Student: A leucine near the N terminus of this bacterial FeoA domain protein sits among several hydrophobic side chains of a nanobody. I'd like to understand the interface around it.

The target is: MPLNLADINTDYTIQKICGNEDDRHHLETLGFIEGATIRIVSVLFGSYIVRIKESKIGINQAFAKMIIVQT

The starting nanobody is: QVQLAESGGGLVQAGGSLRLSCAASGRTSSLYVMGWFRQAPGKERDFVAGIDLSDGDTYYADSVKGRFTITRDNYKNTLYLQMDSLKPEDTAVYYCKGVRWLPGGYGVRPVWGQGTLVTVSS

Predicted complex (target, then binder):
């Protein structure tokens, strides 16, 4: 399930990261990796504020849909 | 402000096909992503397929890849799920979900249909 279809304030496990090599590497360096727990904390002006590991990170919708989570 | 209505469920034999429809009404321009979910008796609601309404990118659960196809008719504001090569394990209530932008950019809200029952007999 792409993250932008997921519920807010709900914990999910990352299944995989999609997209081109540069985008995948960028997301992986921020901690978006298979098996990590992610939660959408809020969505403001098209930006997804997510909690990953213990950090809150803002990502746009294009990056959010690259993050595939388990249901 | 947005309503979803599923249709097209029914009883079908294994190996058969069904096409589900989800008609969206109201302030549908605020929808940016839609998908299908299903719930078998005694189980949690599982993701089936999704579509990004801005670029048409599609997403499938591994269990349905190659058998199910999600599409959208932009003029009718209708989401479709073509289900081919149906199996008894596909038996479930199928739900349409949309996610919409809230006014002013302060969040998003999901909307769900009431569901349509699909029964696949062996």

Tutor: That is the target's L5, with the binder's V33, F37, F47 and V99 around it. Elsewhere, CDR2 aspartates pair with target K65, and CDR3 runs along target V43 and F45. Numbering is sequential along each chain, without an antibody scheme. Every structure and binding effect here is computed rather than measured. Each mutant is compared with the baseline, the best design so far.

Student: Does V33→I, in the binder's CDR1, hurt binding?

Tutor: No, predicted binding is essentially unchanged. Isoleucine lies against target N4 and L5 just as valine does, so the extra carbon seems tolerated without adding much. The baseline keeps valine.

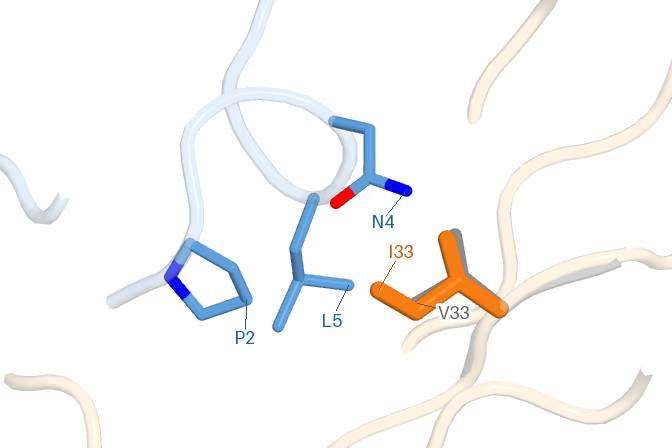
V33→I beside target P2, N4 and L5, with the old side chain gray, the new one orange and target residues blue. Only one of the repeated predictions is pictured each time, with dashes for its possible hydrogen bonds; only those that persist from model to model count as bonds in the text.

Student: Is D57→S with G105→S something I'd regret ordering?

Tutor: Probably; predicted binding gets far worse. In the baseline, D57 in CDR2 forms a salt bridge with target K65, and G105 in CDR3 hydrogen-bonds backbone to backbone with target F45. The mutant has no reliable placement, so neither substitution can be singled out.

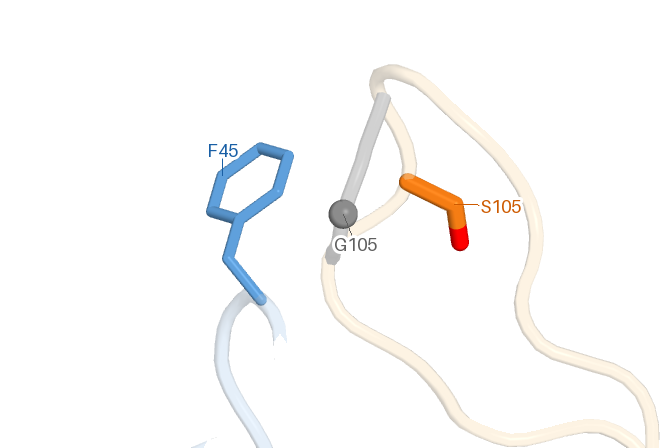
G105→S beside target F45.

Student: Which direction does binding move with Y32→E?

Tutor: Downward, in the prediction. Glutamate keeps this CDR1 position's hydrogen bond to target Y48 and its contact with Q61, and binder D52 even gains contacts with target Q61 and K65. Those contacts don't explain the drop; perhaps a charge suits this spot less than an aromatic ring.

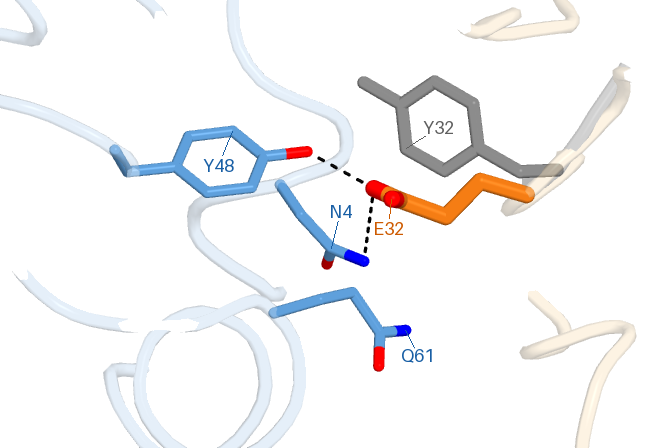
Y32→E among target N4, Y48 and Q61.

Student: Do V99→I and G107→S together hurt binding?

Tutor: Yes, predicted binding falls sharply. Both are in CDR3, where V99 rests on target L5 and G107 makes a backbone hydrogen bond with target V43. Either larger residue might crowd the fit, but the modelled complex is too uncertain to say.

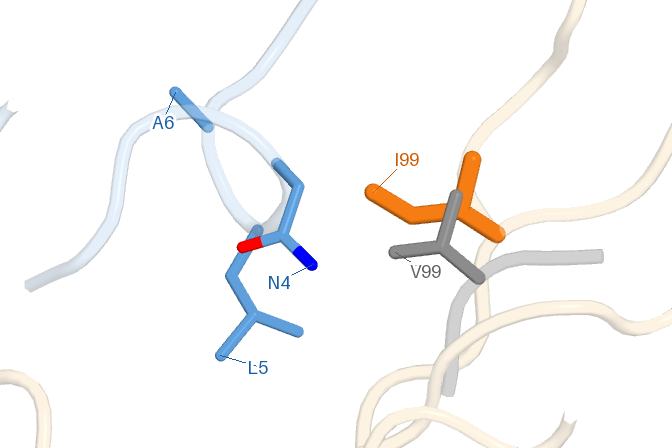
V99→I near target N4, L5 and A6.

Student: Would I regret ordering Y32→L, Y59→T and G105→P in one mutant?

Tutor: Probably; it is predicted to bind much worse, with no dependable arrangement. Leucine cannot make Y32's hydrogen bond to target Y48, threonine lacks the CDR2 ring that covers target P2 and I68, and proline constrains the backbone beside target F45. Any could contribute.

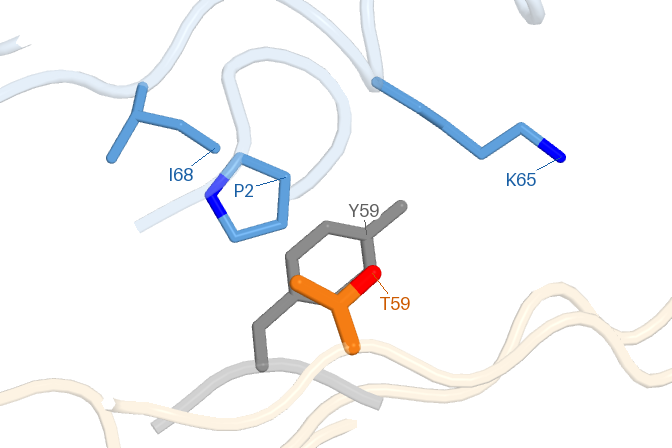
Y59→T near target P2, K65 and I68.

Student: Where does binding go with V33→I plus G50→A?

Tutor: Upward, by prediction. I33 keeps its contacts with target N4 and L5. In CDR2, G50 only grazes target L5, whereas alanine's methyl meets P2, and binder K97 now also leans on L5. Since V33→I alone is neutral, alanine probably supplies the gain by filling a gap, though the two may cooperate. Both enter the baseline.

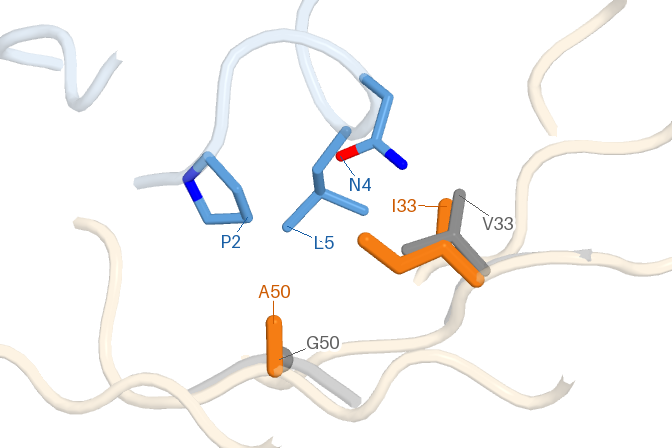
V33→I and G50→A beside target P2, N4 and L5.

Student: Does combining Y59→N, Y106→R and G107→Y hurt binding?

Tutor: Yes, severely, in the prediction. It removes the rings lying against target P2 and I68 and against target F45, and adds bulk where the binder's backbone meets target V43. With no trustworthy complex, their shares of the loss are unknown.

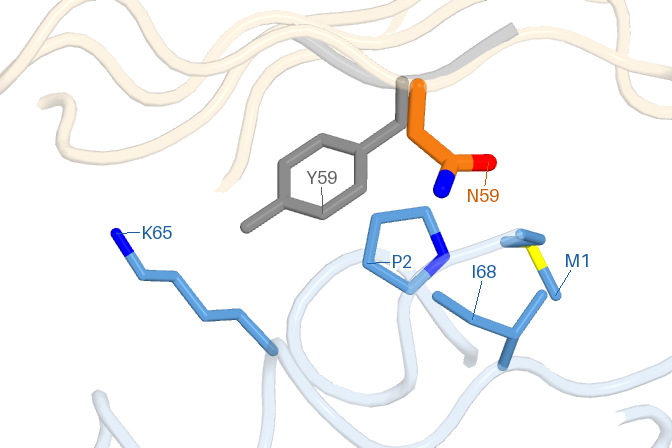
Y59→N near target M1, P2, K65 and I68.

Student: Would I regret ordering I33→T?

Tutor: Probably; computed binding is far worse, although threonine still touches target N4 and L5. Valine and isoleucine both serve here, and threonine is about valine's size, so the likely trouble is a polar hydroxyl against the leucine.

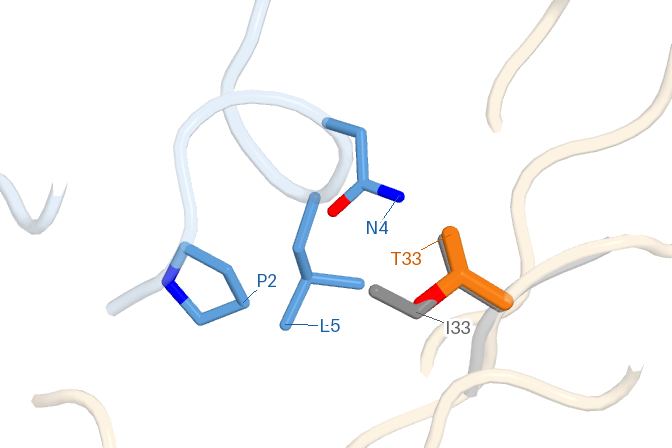
I33→T beside target P2, N4 and L5.

Student: Which way does G104→R move binding?

Tutor: Downward, as modelled. Glycine and arginine alike only brush target F45, but binder Y106 loses its contact with that ring. The substitution may reshape CDR3 while offering nothing in return.

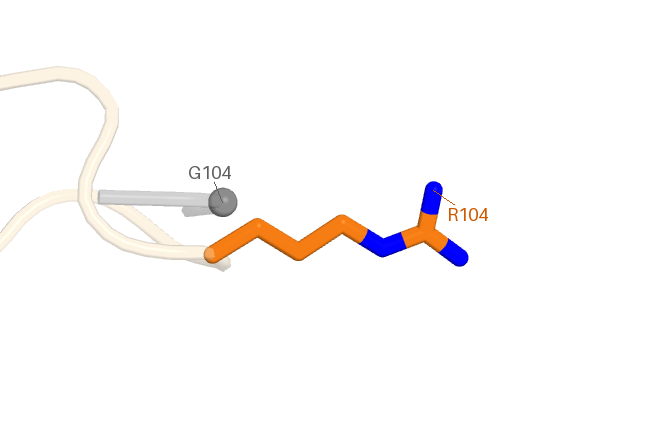
G104→R, with no target residue close enough to be drawn.

Student: Does the neighbouring G105→R hurt binding?

Tutor: Yes, predicted binding drops steeply, and the binder has no convincing position on the target. This lone substitution points to G105 itself. Its backbone bond to target F45 may depend on a close approach or loop shape that glycine allows.

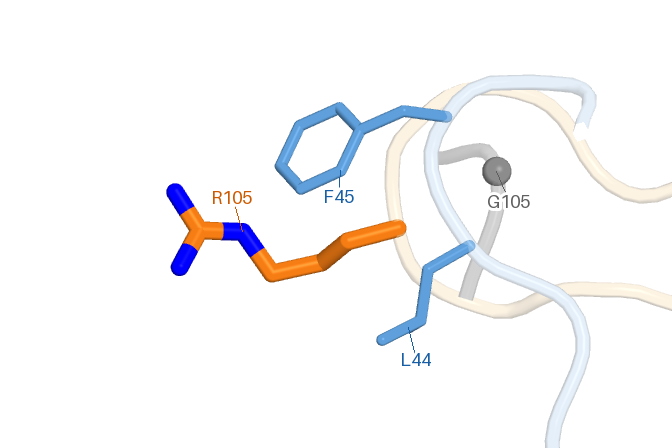
G105→R near target L44 and F45.

Student: Is Y59→L with G107→F an order I'd regret?

Tutor: Probably; expected binding is much poorer. Leucine replaces the ring over target P2 and I68, and phenylalanine adds a ring beside the backbone bond to target V43. Both are hydrophobic, but shape may matter more. The placement is too doubtful to tell.

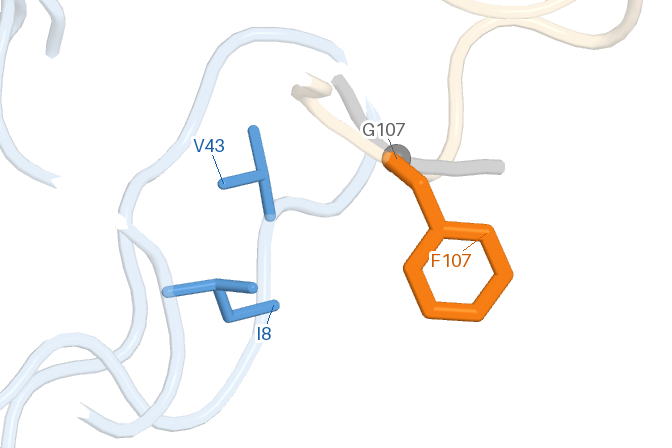
G107→F near target I8 and V43.

Student: Which direction does binding take with V108→S?

Tutor: Far downward, the prediction says. This CDR3 valine sits against target V43, while serine hardly reaches V43 or I8. A small polar side chain presumably leaves that hydrophobic patch poorly covered.

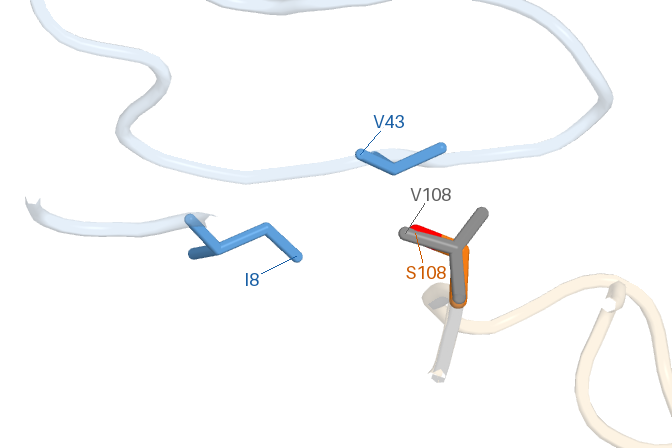
V108→S beside target I8 and V43.

Student: Does G105→A hurt binding?

Tutor: Yes, the predicted loss is large. Alanine keeps the backbone bond to target F45 and even touches that residue, but binder Y106 loses its own contact there. Even a methyl seems to disturb the loop's fit, consistent with the arginine result.

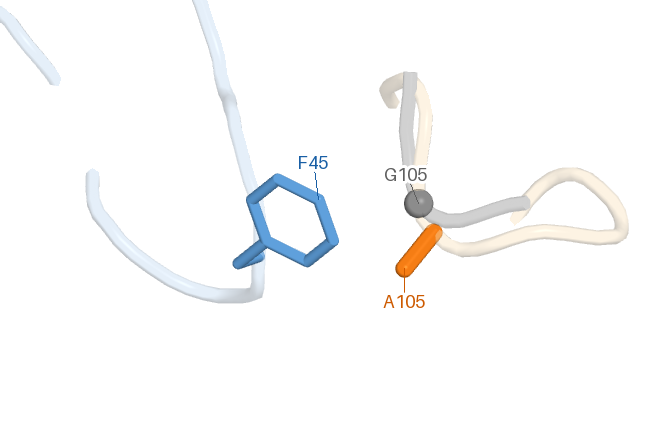
G105→A beside target F45.

Student: Would I regret ordering Y59→S with G107→R?

Tutor: Probably; modelled binding is far weaker, and no well-defined complex emerges. Serine offers target P2 and I68 little surface, and arginine brings bulk and charge near target V43. Their effects can't be separated.

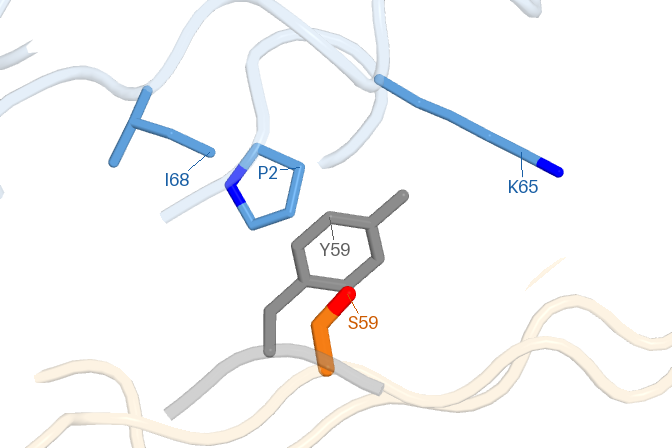
Y59→S near target P2, K65 and I68.

Student: Which way does binding move with Y32→D and V108→K?

Tutor: Downward, by prediction. Aspartate hydrogen-bonds to target Q61 but gives up tyrosine's bond to Y48 and its packing against N4 and Q61. Lysine keeps contact with target V43 and reaches Y48 and Q61 with hydrogen bonds. Meanwhile, binder A50 loses target P2, and binder W101 loses target Q61. The new polar bonds apparently don't repay the lost packing.

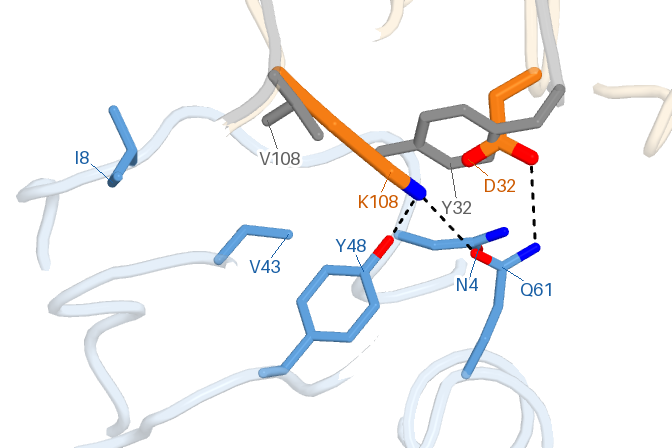
V108→K and Y32→D among target N4, I8, V43, Y48 and Q61.

Student: Do D57→S, R100→E and V108→I together hurt binding?

Tutor: No, they are predicted to help, and all three join the baseline. S57 gives up the salt bridge and only skims target K65. Position 100, in CDR3, has no lasting target contact either way, and I108 lies against target V43 as valine does. Fuller hydrophobic cover or the altered charge might help, but none is isolated. Since D57→S is tolerated here, G105→S looks the likelier cause of their earlier joint loss.

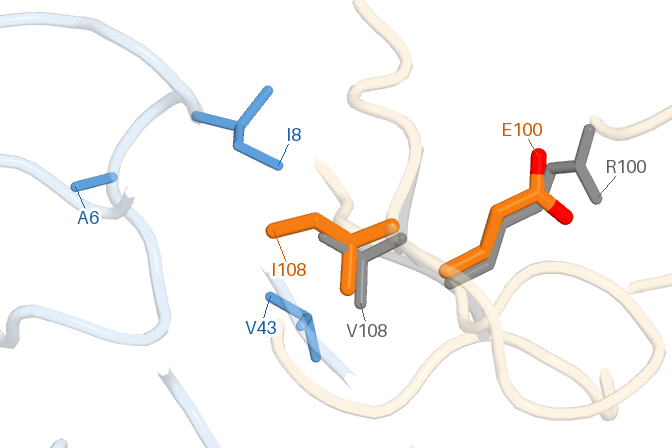
V108→I and R100→E near target A6, I8 and V43.

Student: Is Y32→M with G107→I something I'd regret?

Tutor: Probably; computed binding is much worse, without a credible placement. In this baseline, Y32 touches target N4 and Q61 and hydrogen-bonds to Y48 and N4's backbone. Methionine lacks both ring and hydroxyl, while isoleucine may hinder the binder's approach to target V43. Either could be responsible.

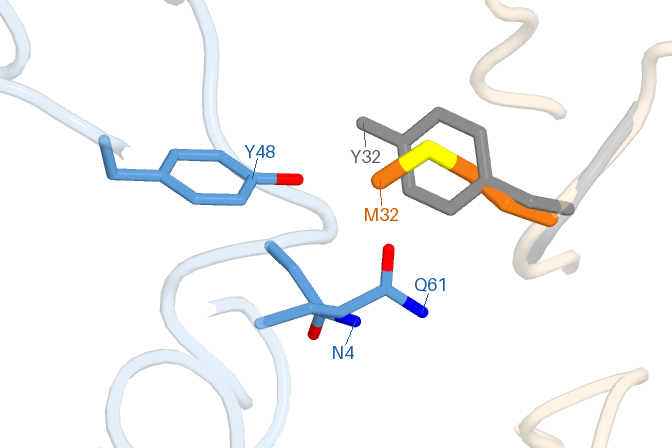
Y32→M among target N4, Y48 and Q61.

Student: Where does binding go with Y106→I and G107→I?

Tutor: Steeply downward, as predicted. Y106 lies across target L44 and F45, and adjacent branched residues might distort that stretch of CDR3, though the mutant's position is unreliable. Every mutant replacing G107 so far fares very badly, but always with other substitutions present.

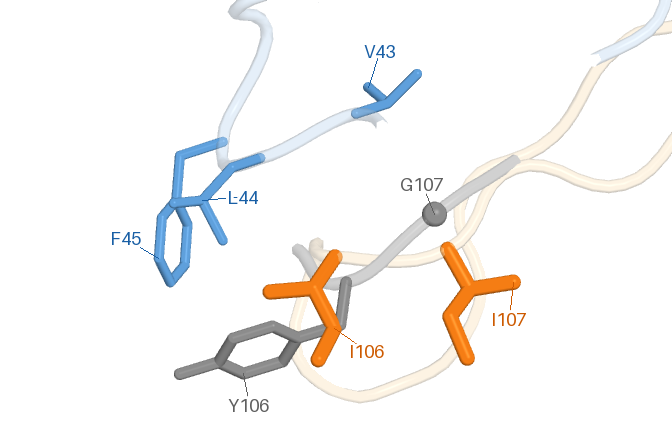
Y106→I and G107→I near target V43, L44 and F45.

Student: Does A50→V hurt binding?

Tutor: No, it is predicted to help, and valine is kept. Alanine contacts target P2, while valine reaches both P2 and L5, probably filling the space more completely. The interface also shifts: binder S57 and Y59 gain hydrogen bonds to target K65 and K16, respectively, and binder I108 reaches target I8. Hydrogen bonds are lost from binder Y32, F47 and G107 to the backbones of target N4, T71 and V43, respectively.

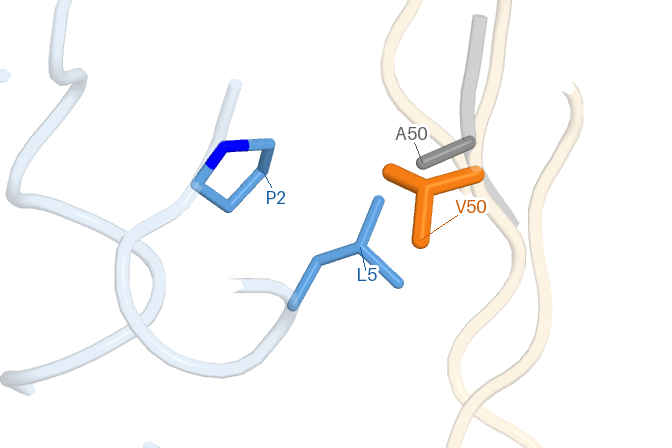
A50→V beside target P2 and L5.

Student: Which design comes out best overall?

Tutor: That last mutant, carrying V33→I, G50→V, D57→S, R100→E and V108→I relative to the start. It is predicted to bind far better than the starting nanobody, with a confidently modelled interface.

Its sequence is: QVQLAESGGGLVQAGGSLRLSCAASGRTSSLYIMGWFRQAPGKERDFVAVIDLSDGSTYYADSVKGRFTITRDNYKNTLYLQMDSLKPEDTAVYYCKGVEWLPGGYGIRPVWGQGTLVTVSS

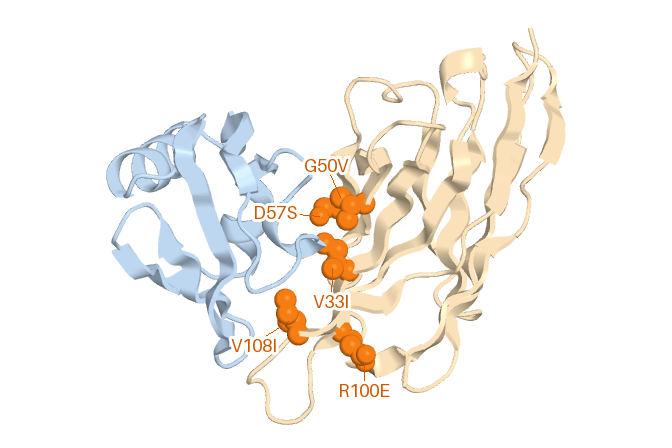
The whole final complex, with the target pale blue, the binder pale orange and side chains that differ from the start as orange spheres.

Student: So what does this target want from a binder?

Tutor: The predictions favor close hydrophobic cover of target M1, P2 and L5. Binder F37, F47 and V99 provide it, together with valine or isoleucine at 33 and, best of those tried, valine at 50. The patch at target I8 and V43 suits an aliphatic residue at binder 108, isoleucine in the best design.

They also favor glycine at binder 104 and especially 105, whose backbone pairs with target F45 while Y106 covers L44 and F45. Keeping G107 and Y59 is prudent, though neither is changed alone, and G107's backbone bond is absent from the final complex.

Around these, binder Y32 hydrogen-bonds to target Y48, and W101 lies against target V43, G46 and Q61. Binder K97 pairs with target D7, and binder D52 and D55 with target K65, while serine suffices at 57. The predictions argue against small polar residues at binder 33 or 108, acids at 32, and added side chains at the CDR3 glycines.